Student: The target is 5-carboxymethyl-2-hydroxymuconate Delta-isomerase from Motilimonas. What is its site like?

Tutor: It is mostly helical, mixing charged and hydrophobic side chains. Every structure and binding outcome here is computed, not measured.

Student: The target sequence is: MPHLVLDFSEDLASTHDIPALLNAIHNTARDTGLFTPSAIKSRAKPYPFYRIGDMNESAKFLHLTVFLLKGRTDKEKYQFSQLMCRTLSELIDIPGSISVDVRDLDEEVYSKRLP

The starting antibody Fv is: VH: QVQLQESGPGLVKPSETLSLTCTVSGGSISNSFYYWGWIRQPPGKGLEWIGSIYYSGITDYNPSLKSRVTISVDTSKNQFSLKMNSMTAADTAVYYCARENRYVQIIPGGLSDDDLFYWGQGTLVTVSS VL: QSALTQPPSVSGAPGQRVAISCTGSSANIGSLLDVHWYQQLPRTAPKLLIYGDDKRPSGVPDRFSGSQSGTSASLVITGLQPEDEADYFCQSEEDGKFITVFGTGTKVTVL

Here is the predicted structure of the unmutated complex.
């Protein structure tokens, strides 16, 4: 645990290497040492239909949602989101929105198959 | 052990451009956790942050200095540099390069003695005709 | 954005307690960003003394402690010793802008 879920404007895949971007955020999370490396799970999901405020059709978005077990401080979560946001911004320059959200999961109701 | 060393001229004429280089040894400048910064201190006065650069080249600048400052990084030489245009006597100061830790809450085990080298030794730059 | 405000000087006799305030705003100290403290001995570079509001690097004595509340931070030195005579600076960031802000600095004098 954590889960790294990247939502993105589908048409970015034609001009950018989304697997490389996903690997960069995964490796950044691994390199923090906050998580057991084998426990980090990352995925990307394209959105063919989206709108960015009142911007025109050229606007794109990237949104990373980080799901992790609760118990970390707000400062820890904020600094992690800043690091991940800087990592995304460094690899991709888009008109529109780049954002990161960190969400707590309740360990009492979280289940995982152990291999 | 990481070390930072400033190099460049100690004397700059008014209106000319200051150019300083910081050489990083004992560790890599290419690191996602660190920013590489310049700070100055006029004699007998406080610290003023000039700006910082991420190894990718993304920069952040003190708004009061932004119009005349450029910070750059050369990862192949493990160096980062400061250029400051239009120097005046008010710019006379000790100039420090530094490794900035902006993500200290997520460093496992906290900072160690090896992390105590946030700052170079500093280099005095005098602006005089 | 303005520097973080510190008293220009504080003093104490050996063995006493001194406290140094660092006053900012909701845009820096009052945010989710950290406060750091540096000790600067005469003619030397600053040295990290406290990081992440209240954490000590290895090698820093436990008579140095930091705290943060609201829009202010504090550095406390207990058991004041002659070698503690130095300049002390706080540091924060402006939230959302990645701009580093230093305090105005405090000279500690040991009487």
């Amino acid at each position: 645990m954590p889960h790294l879920v990247l939502d993105f404007s589908e048409d970015l895949a034609s001009t950018h290497d989304i697997p490389a971007l996903l690997n960069a955020i995964h490796n950044t999370a691994r390199d923090t040492g906050l998580f057991t490396p084998s426990a980090i799970k990352s995925r990307a999901k394209p959105y063919p239909f989206y709108r960015i405020g009142d911007m025109n059709e050229s606007a794109k978005f990237l949104h990373l949602t980080v799901f992790l077990l609760k118990g970390r401080t707000d400062k820890e979560k904020y600094q992690f989101s800043q690091l991940m946001c800087r990592t995304l911004s460094e690899l991709i320059d888009i008109p529109g929105s780049i954002s990161v959200d960190v969400r707590d999961l309740d360990e009492e109701v979280y289940s995982k198959r152990l291999p | 052990q990481v070390q930072l060393q400033e190099s460049g001229p100690g004397l700059v004429k008014p209106s000319e451009t200051l150019s300083l280089t910081c050489t990083v040894s004992g560790g890599s400048i290419s690191n996602s956790f660190y920013y590489w910064g310049w700070i100055r201190q006029p004699p007998g006065k406080g610290l003023e942050w000039i700006g910082s650069i991420y190894y990718s080249g993304i920069t952040d600048y003190n708004p009061s200095l932004k119009s005349r400052v450029t910070i750059s990084v050369d990862t192949s030489k493990n160096q980062f540099s400061l250029k400051m245009n239009s120097m005046t006597a008010a710019d006379t100061a000790v100039y420090y390069c530094a490794r900035e830790n902006r993500y200290v809450q997520i460093i496992p085990g906290g900072l160690s003695d090896d992390d105590l080298f946030y700052w170079g030794q500093g280099t005095l730059v005098t602006v005089s005709s | 954005q303005s520097a973080l405000t510190q008293p220009p000087s504080v003093s104490g006799a050996p063995g006493q307690r001194v406290a140094i305030s660092c006053t900012g705003s909701s845009a820096n100290i009052g945010s989710l960003l950290d406060v750091h403290w540096y000790q600067q001995l005469p003619r030397t570079a600053p040295k990290l003394l406290i990081y992440g509001d209240d954490k000590r690097p290895s090698g820093v004595p436990d008579r140095f402690s930091g705290s943060q509340s609201g829009t202010s931070a504090s550095l406390v030195i207990t058991g004041l010793q002659p070698e503690d005579e130095a300049d002390y600076f706080c540091q924060s960031e402006e939230d959302g802008k990645f701009i580093t802000v230093f305090g105005t600095g405090t000279k500690v004098t040991v009487l």

Tutor: Numbering runs sequentially along each chain. Antibody residues are marked heavy or light; the rest are the target's.

Student: What happens with heavy tyrosine 54 to histidine, glutamine 105 to threonine and proline 108 to asparagine?

Tutor: Predicted affinity is about unchanged, so the starting design stays. Heavy His54 gains a hydrogen bond to Glu90 as heavy Ser56 loses one. The shorter heavy Thr105 gives up Glu76 and a backbone hydrogen bond to Gln79, while heavy Asn108 only grazes the target.

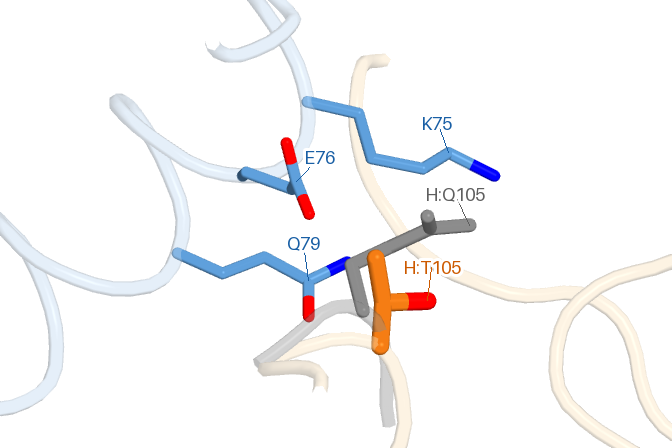
Heavy glutamine 105 to threonine near Lys75, Glu76 and Gln79, with the old side chain gray, the new orange and target residues blue. Dashes in these pictures mark polar contacts in a single prediction; some don't hold up in repeat predictions, and the text doesn't count them.

Student: And heavy tyrosine 35 to asparagine with arginine 102 to serine?

Tutor: This variant is far inferior by the score and is dropped. Heavy Tyr35 normally lies against Arg86 and hydrogen-bonds to it, while heavy Arg102 puts a like charge nearby. Removing that repulsion sounds helpful, but no reliable pose emerges to explain the result.

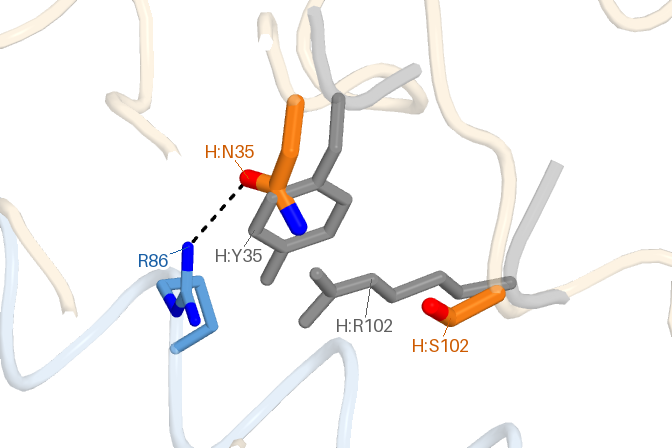
Heavy tyrosine 35 to asparagine and arginine 102 to serine near target Arg86.

Student: What about heavy tyrosine 55 to asparagine and arginine 102 to tryptophan, with light leucine 32 to aspartate?

Tutor: Predicted affinity falls, so the starting design remains. Heavy Tyr55 only brushes Glu90, whereas light Leu32 rests against Asp74, Lys75 and Tyr78. An aspartate there might repel Asp74, or losing heavy Arg102 might matter, but the pose is too uncertain to tell.

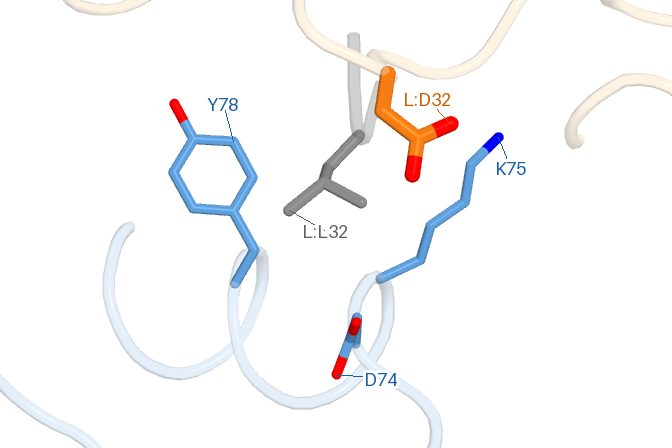
Light leucine 32 to aspartate near target Asp74, Lys75 and Tyr78.

Student: Heavy valine 104 to proline with light aspartate 95 to lysine?

Tutor: That is a better predicted binder and becomes the best design so far. Both trade hydrogen bonds for packing, heavy Pro104 on Gln79 and light Lys95 on Tyr78. The backbone of light Gly96 now bonds to Tyr78, and heavy Ile106 reaches Leu83. The loops may fit more closely, though neither mutation can be credited alone.

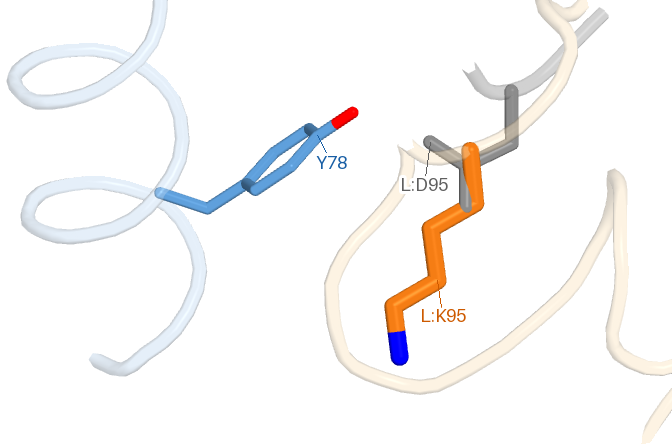
Light aspartate 95 to lysine beside target Tyr78.

Student: Light serine 31 to proline and glycine 52 to serine?

Tutor: The variant is level by the score and is not kept. Both original residues only skim Lys75; light Pro31 does likewise, and light Ser52 makes no lasting contact.

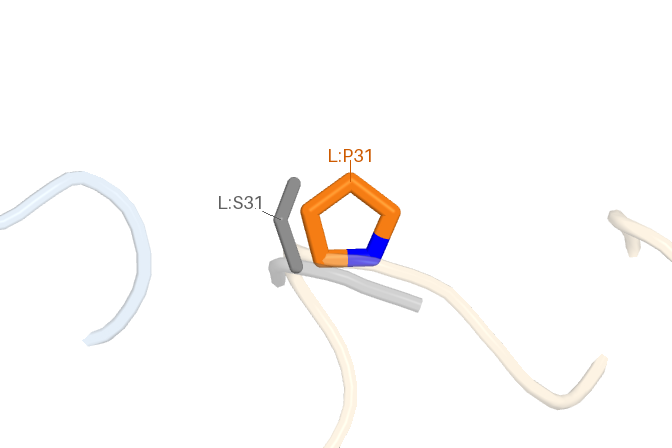
Light serine 31 to proline, with no target residue close enough to draw.

Student: Heavy phenylalanine 33 to tryptophan and isoleucine 106 to valine, with light glycine 96 to proline?

Tutor: Predicted affinity falls sharply, and the variant is discarded. With no dependable pose, the reasons are guesses. Tryptophan may crowd Asp31 and Thr32, valine may underfill the patch at Leu34, Phe80 and Leu83, and proline may disturb the backbone bond to Tyr78.

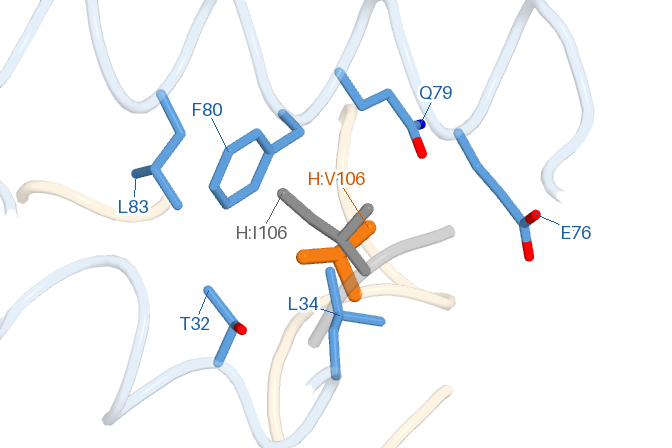
Heavy isoleucine 106 to valine near target Leu34, Phe80 and Leu83.

Student: Heavy isoleucine 106 to tyrosine with light lysine 95 to asparagine?

Tutor: It is a poorer predicted binder, so neither stays. Heavy Tyr106 hydrogen-bonds to the Phe80 backbone but loses Glu76 and Gln79, and light Asn95 swaps packing on Tyr78 for a hydrogen bond. Heavy Ile58 also leaves Arg86 and Ser89, so accommodating these polar groups may cost packing elsewhere.

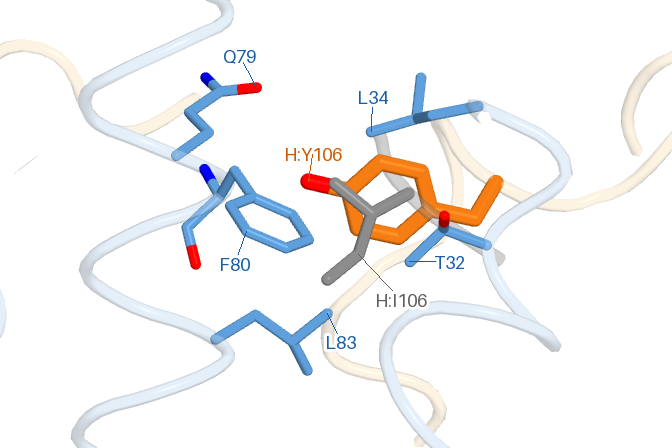
Heavy isoleucine 106 to tyrosine near target Leu34, Phe80 and Leu83, with the old binder laid onto the new pose.

Student: Heavy tyrosine 35 to threonine and proline 104 to glutamine?

Tutor: Predicted affinity holds steady, and the best design so far stands. Heavy Thr35 nearly lets go of Arg86, while heavy Gln104 restores a backbone bond to Gln79. Either the effects offset each other or neither replaced residue is essential.

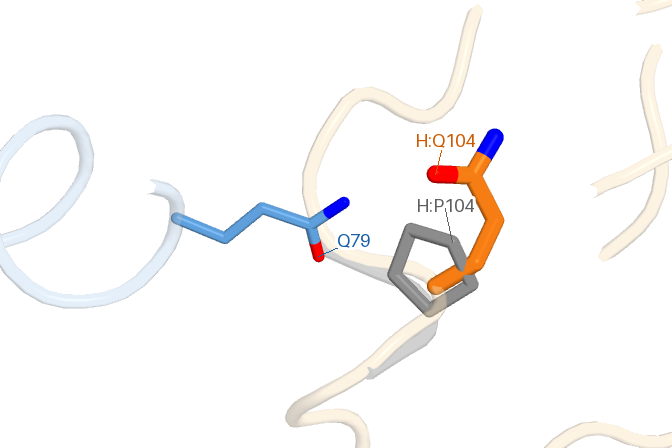
Heavy proline 104 to glutamine beside target Gln79.

Student: Heavy tyrosine 35 to arginine, tyrosine 103 to glutamate and proline 108 to valine?

Tutor: This is a comparable predicted binder and is not adopted. The pose shifts, and all three positions lose their contacts, including heavy Tyr103's with Gln79, Gln82 and Leu83. Heavy Ser32 gains a backbone bond to Arg86, but the contacts hardly explain why so much loss is tolerated.

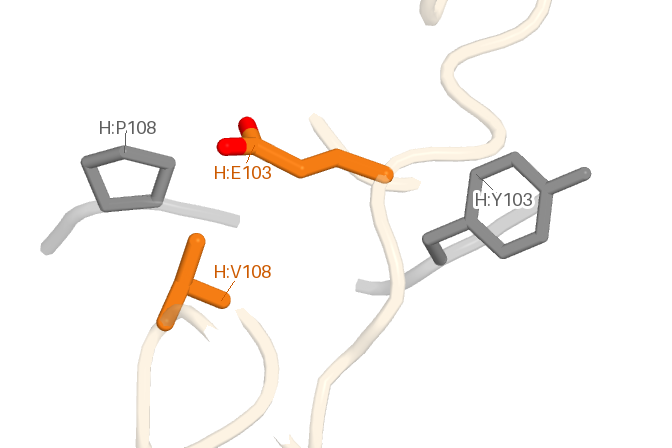
Heavy tyrosine 103 to glutamate and proline 108 to valine, with the old binder laid onto the new pose and no target residue close enough to draw.

Student: Heavy serine 32 to lysine and isoleucine 58 to leucine?

Tutor: Predicted affinity rises, and both are carried forward. Where serine scarcely met the target, heavy Lys32 reaches Thr28 and forms a salt bridge with Asp31. Heavy Leu58 keeps the contacts with Arg86, Ser89 and Glu90. The new charge pair is a plausible cause, though it is not tested alone.

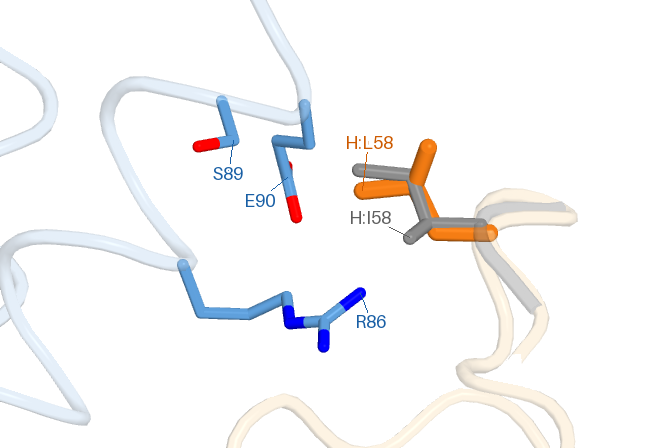
Heavy isoleucine 58 to leucine near target Arg86, Ser89 and Glu90.

Student: Heavy isoleucine 106 to phenylalanine and isoleucine 107 to leucine, with light leucine 32 to serine?

Tutor: This variant is superior by the score and becomes the best design so far. Heavy Phe106 covers the hydrophobic patch without tyrosine's hydroxyl, exchanging Glu76 for Thr32. Heavy Leu107 stays out of contact, and light Ser32 retains Asp74 and Tyr78. New hydrogen bonds may contribute: the heavy Gly109 backbone to Asp31, light Ser31 to Asp74, and the light Leu33 backbone to Lys75.

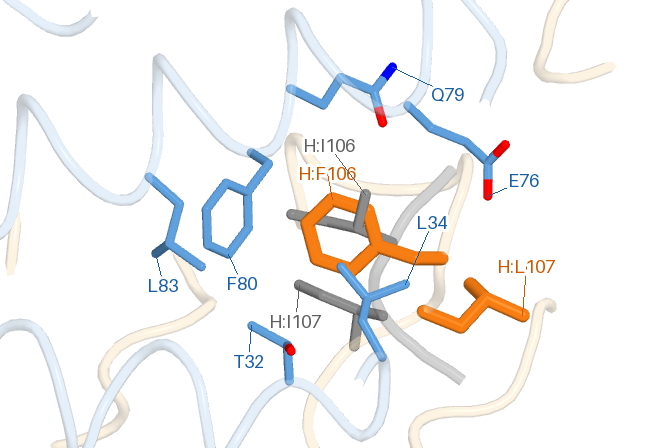
Heavy isoleucine 106 to phenylalanine and isoleucine 107 to leucine, with target Thr32, Leu34, Phe80 and Leu83.

Student: Heavy glutamine 105 to glutamate and phenylalanine 106 to isoleucine, with light leucine 33 to valine?

Tutor: Predicted affinity barely moves, so none is kept. Heavy Glu105 preserves glutamine's contacts, heavy Ile106 returns to its earlier ones, and light Val33 withdraws from Lys75 and Tyr78. This suggests the patch does not strictly need an aromatic ring.

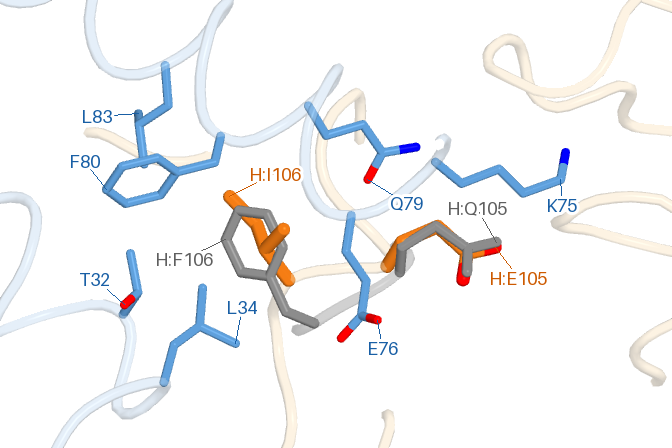
Heavy phenylalanine 106 to isoleucine and glutamine 105 to glutamate near target Lys75, Glu76, Gln79 and Phe80.

Student: Heavy glycine 109 to asparagine with light phenylalanine 98 to leucine?

Tutor: The pair is inferior by the score and is set aside. Heavy Asn109 loses the backbone bond to Asp31, perhaps because it needs glycine's flexibility. Light Leu98 hardly reaches the surface that the ring covered at Gln82, Cys85 and Arg86. Either loss could be responsible.

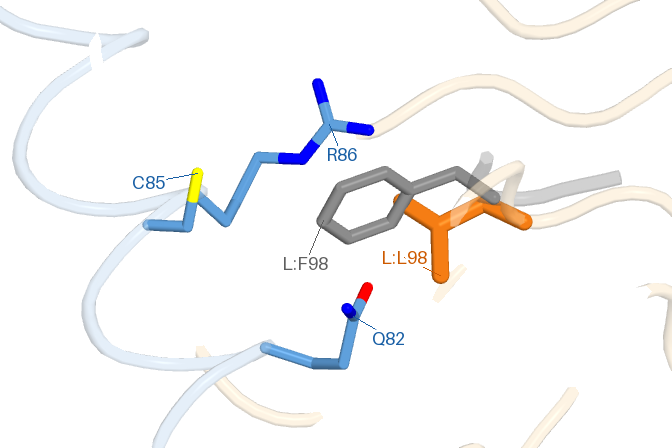
Light phenylalanine 98 to leucine near target Gln82, Cys85 and Arg86.

Student: Heavy tyrosine 103 to phenylalanine with light phenylalanine 98 to aspartate?

Tutor: That is a much poorer predicted binder and is dropped. Both original rings lie against Gln82 and its neighbours, and the variant has no trustworthy pose. Since heavy position 103 tolerated glutamate in another combination, putting a small charged group in place of light Phe98 is the likelier cause.

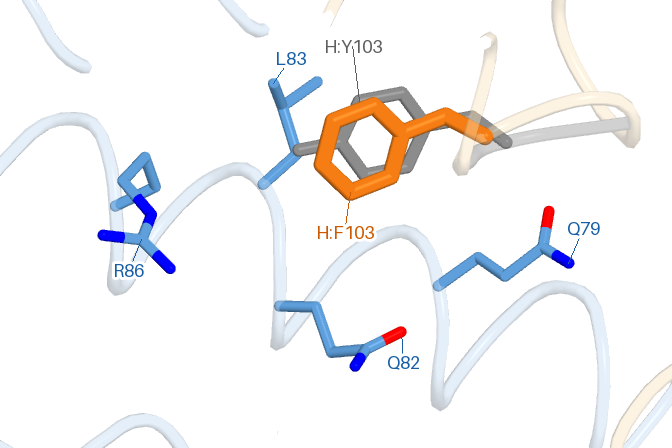
Heavy tyrosine 103 to phenylalanine near target Gln79, Gln82, Leu83 and Arg86.

Student: Heavy tyrosine 54 to glutamate and proline 108 to leucine, with light phenylalanine 98 to valine?

Tutor: Predicted affinity falls steeply, so none stays. Heavy Glu54 forms a salt bridge with Arg86 but sits near Glu90, which probably repels it. Heavy Leu108 loses Thr32, light Val98 keeps only Arg86, and the hydrogen bonds to Asp31 and Asp74 disappear.

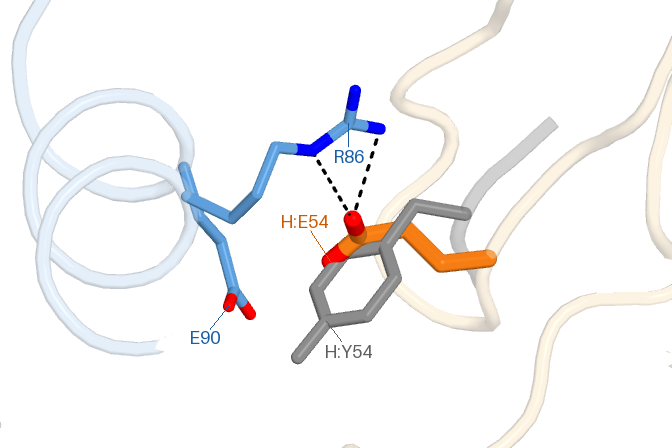
Heavy tyrosine 54 to glutamate near target Arg86 and Glu90.

Student: Which design is best overall?

Tutor: The one carrying heavy Lys32, Leu58, Pro104, Phe106 and Leu107, with light Ser32 and Lys95. It is far superior to the start by the score, and its predicted interface is moderately confident.

Its sequence is: VH: QVQLQESGPGLVKPSETLSLTCTVSGGSISNKFYYWGWIRQPPGKGLEWIGSIYYSGLTDYNPSLKSRVTISVDTSKNQFSLKMNSMTAADTAVYYCARENRYPQFLPGGLSDDDLFYWGQGTLVTVSS VL: QSALTQPPSVSGAPGQRVAISCTGSSANIGSSLDVHWYQQLPRTAPKLLIYGDDKRPSGVPDRFSGSQSGTSASLVITGLQPEDEADYFCQSEEKGKFITVFGTGTKVTVL

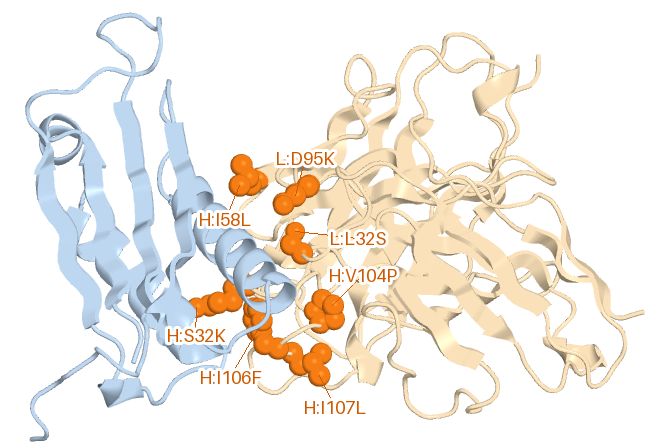
The final complex, with the target pale blue, the binder pale orange and side chains that differ from the start as orange spheres.

Student: So what does this target want from a binder?

Tutor: The predictions favor a sizeable hydrophobic residue, phenylalanine or isoleucine, at heavy 106 against Leu34, Phe80 and Leu83, and phenylalanine at light 98 over Gln82, Cys85 and Arg86. Near Asp31, they favor lysine at heavy 32 and glycine at heavy 109. Heavy Pro104 and Gln105 meet Gln79, while light Lys95 and Gly96 meet Tyr78. Light Asp34 and Asp53 pair with Lys75, and heavy Asp60 with Arg86, though no variant tests these.

Because the mutations come in groups, the cautions are inferences. The predictions lean against shrinking light Phe98, replacing heavy Arg102 despite its charge, putting valine or tyrosine at heavy 106, and placing acidic side chains beside Asp74 or Glu90.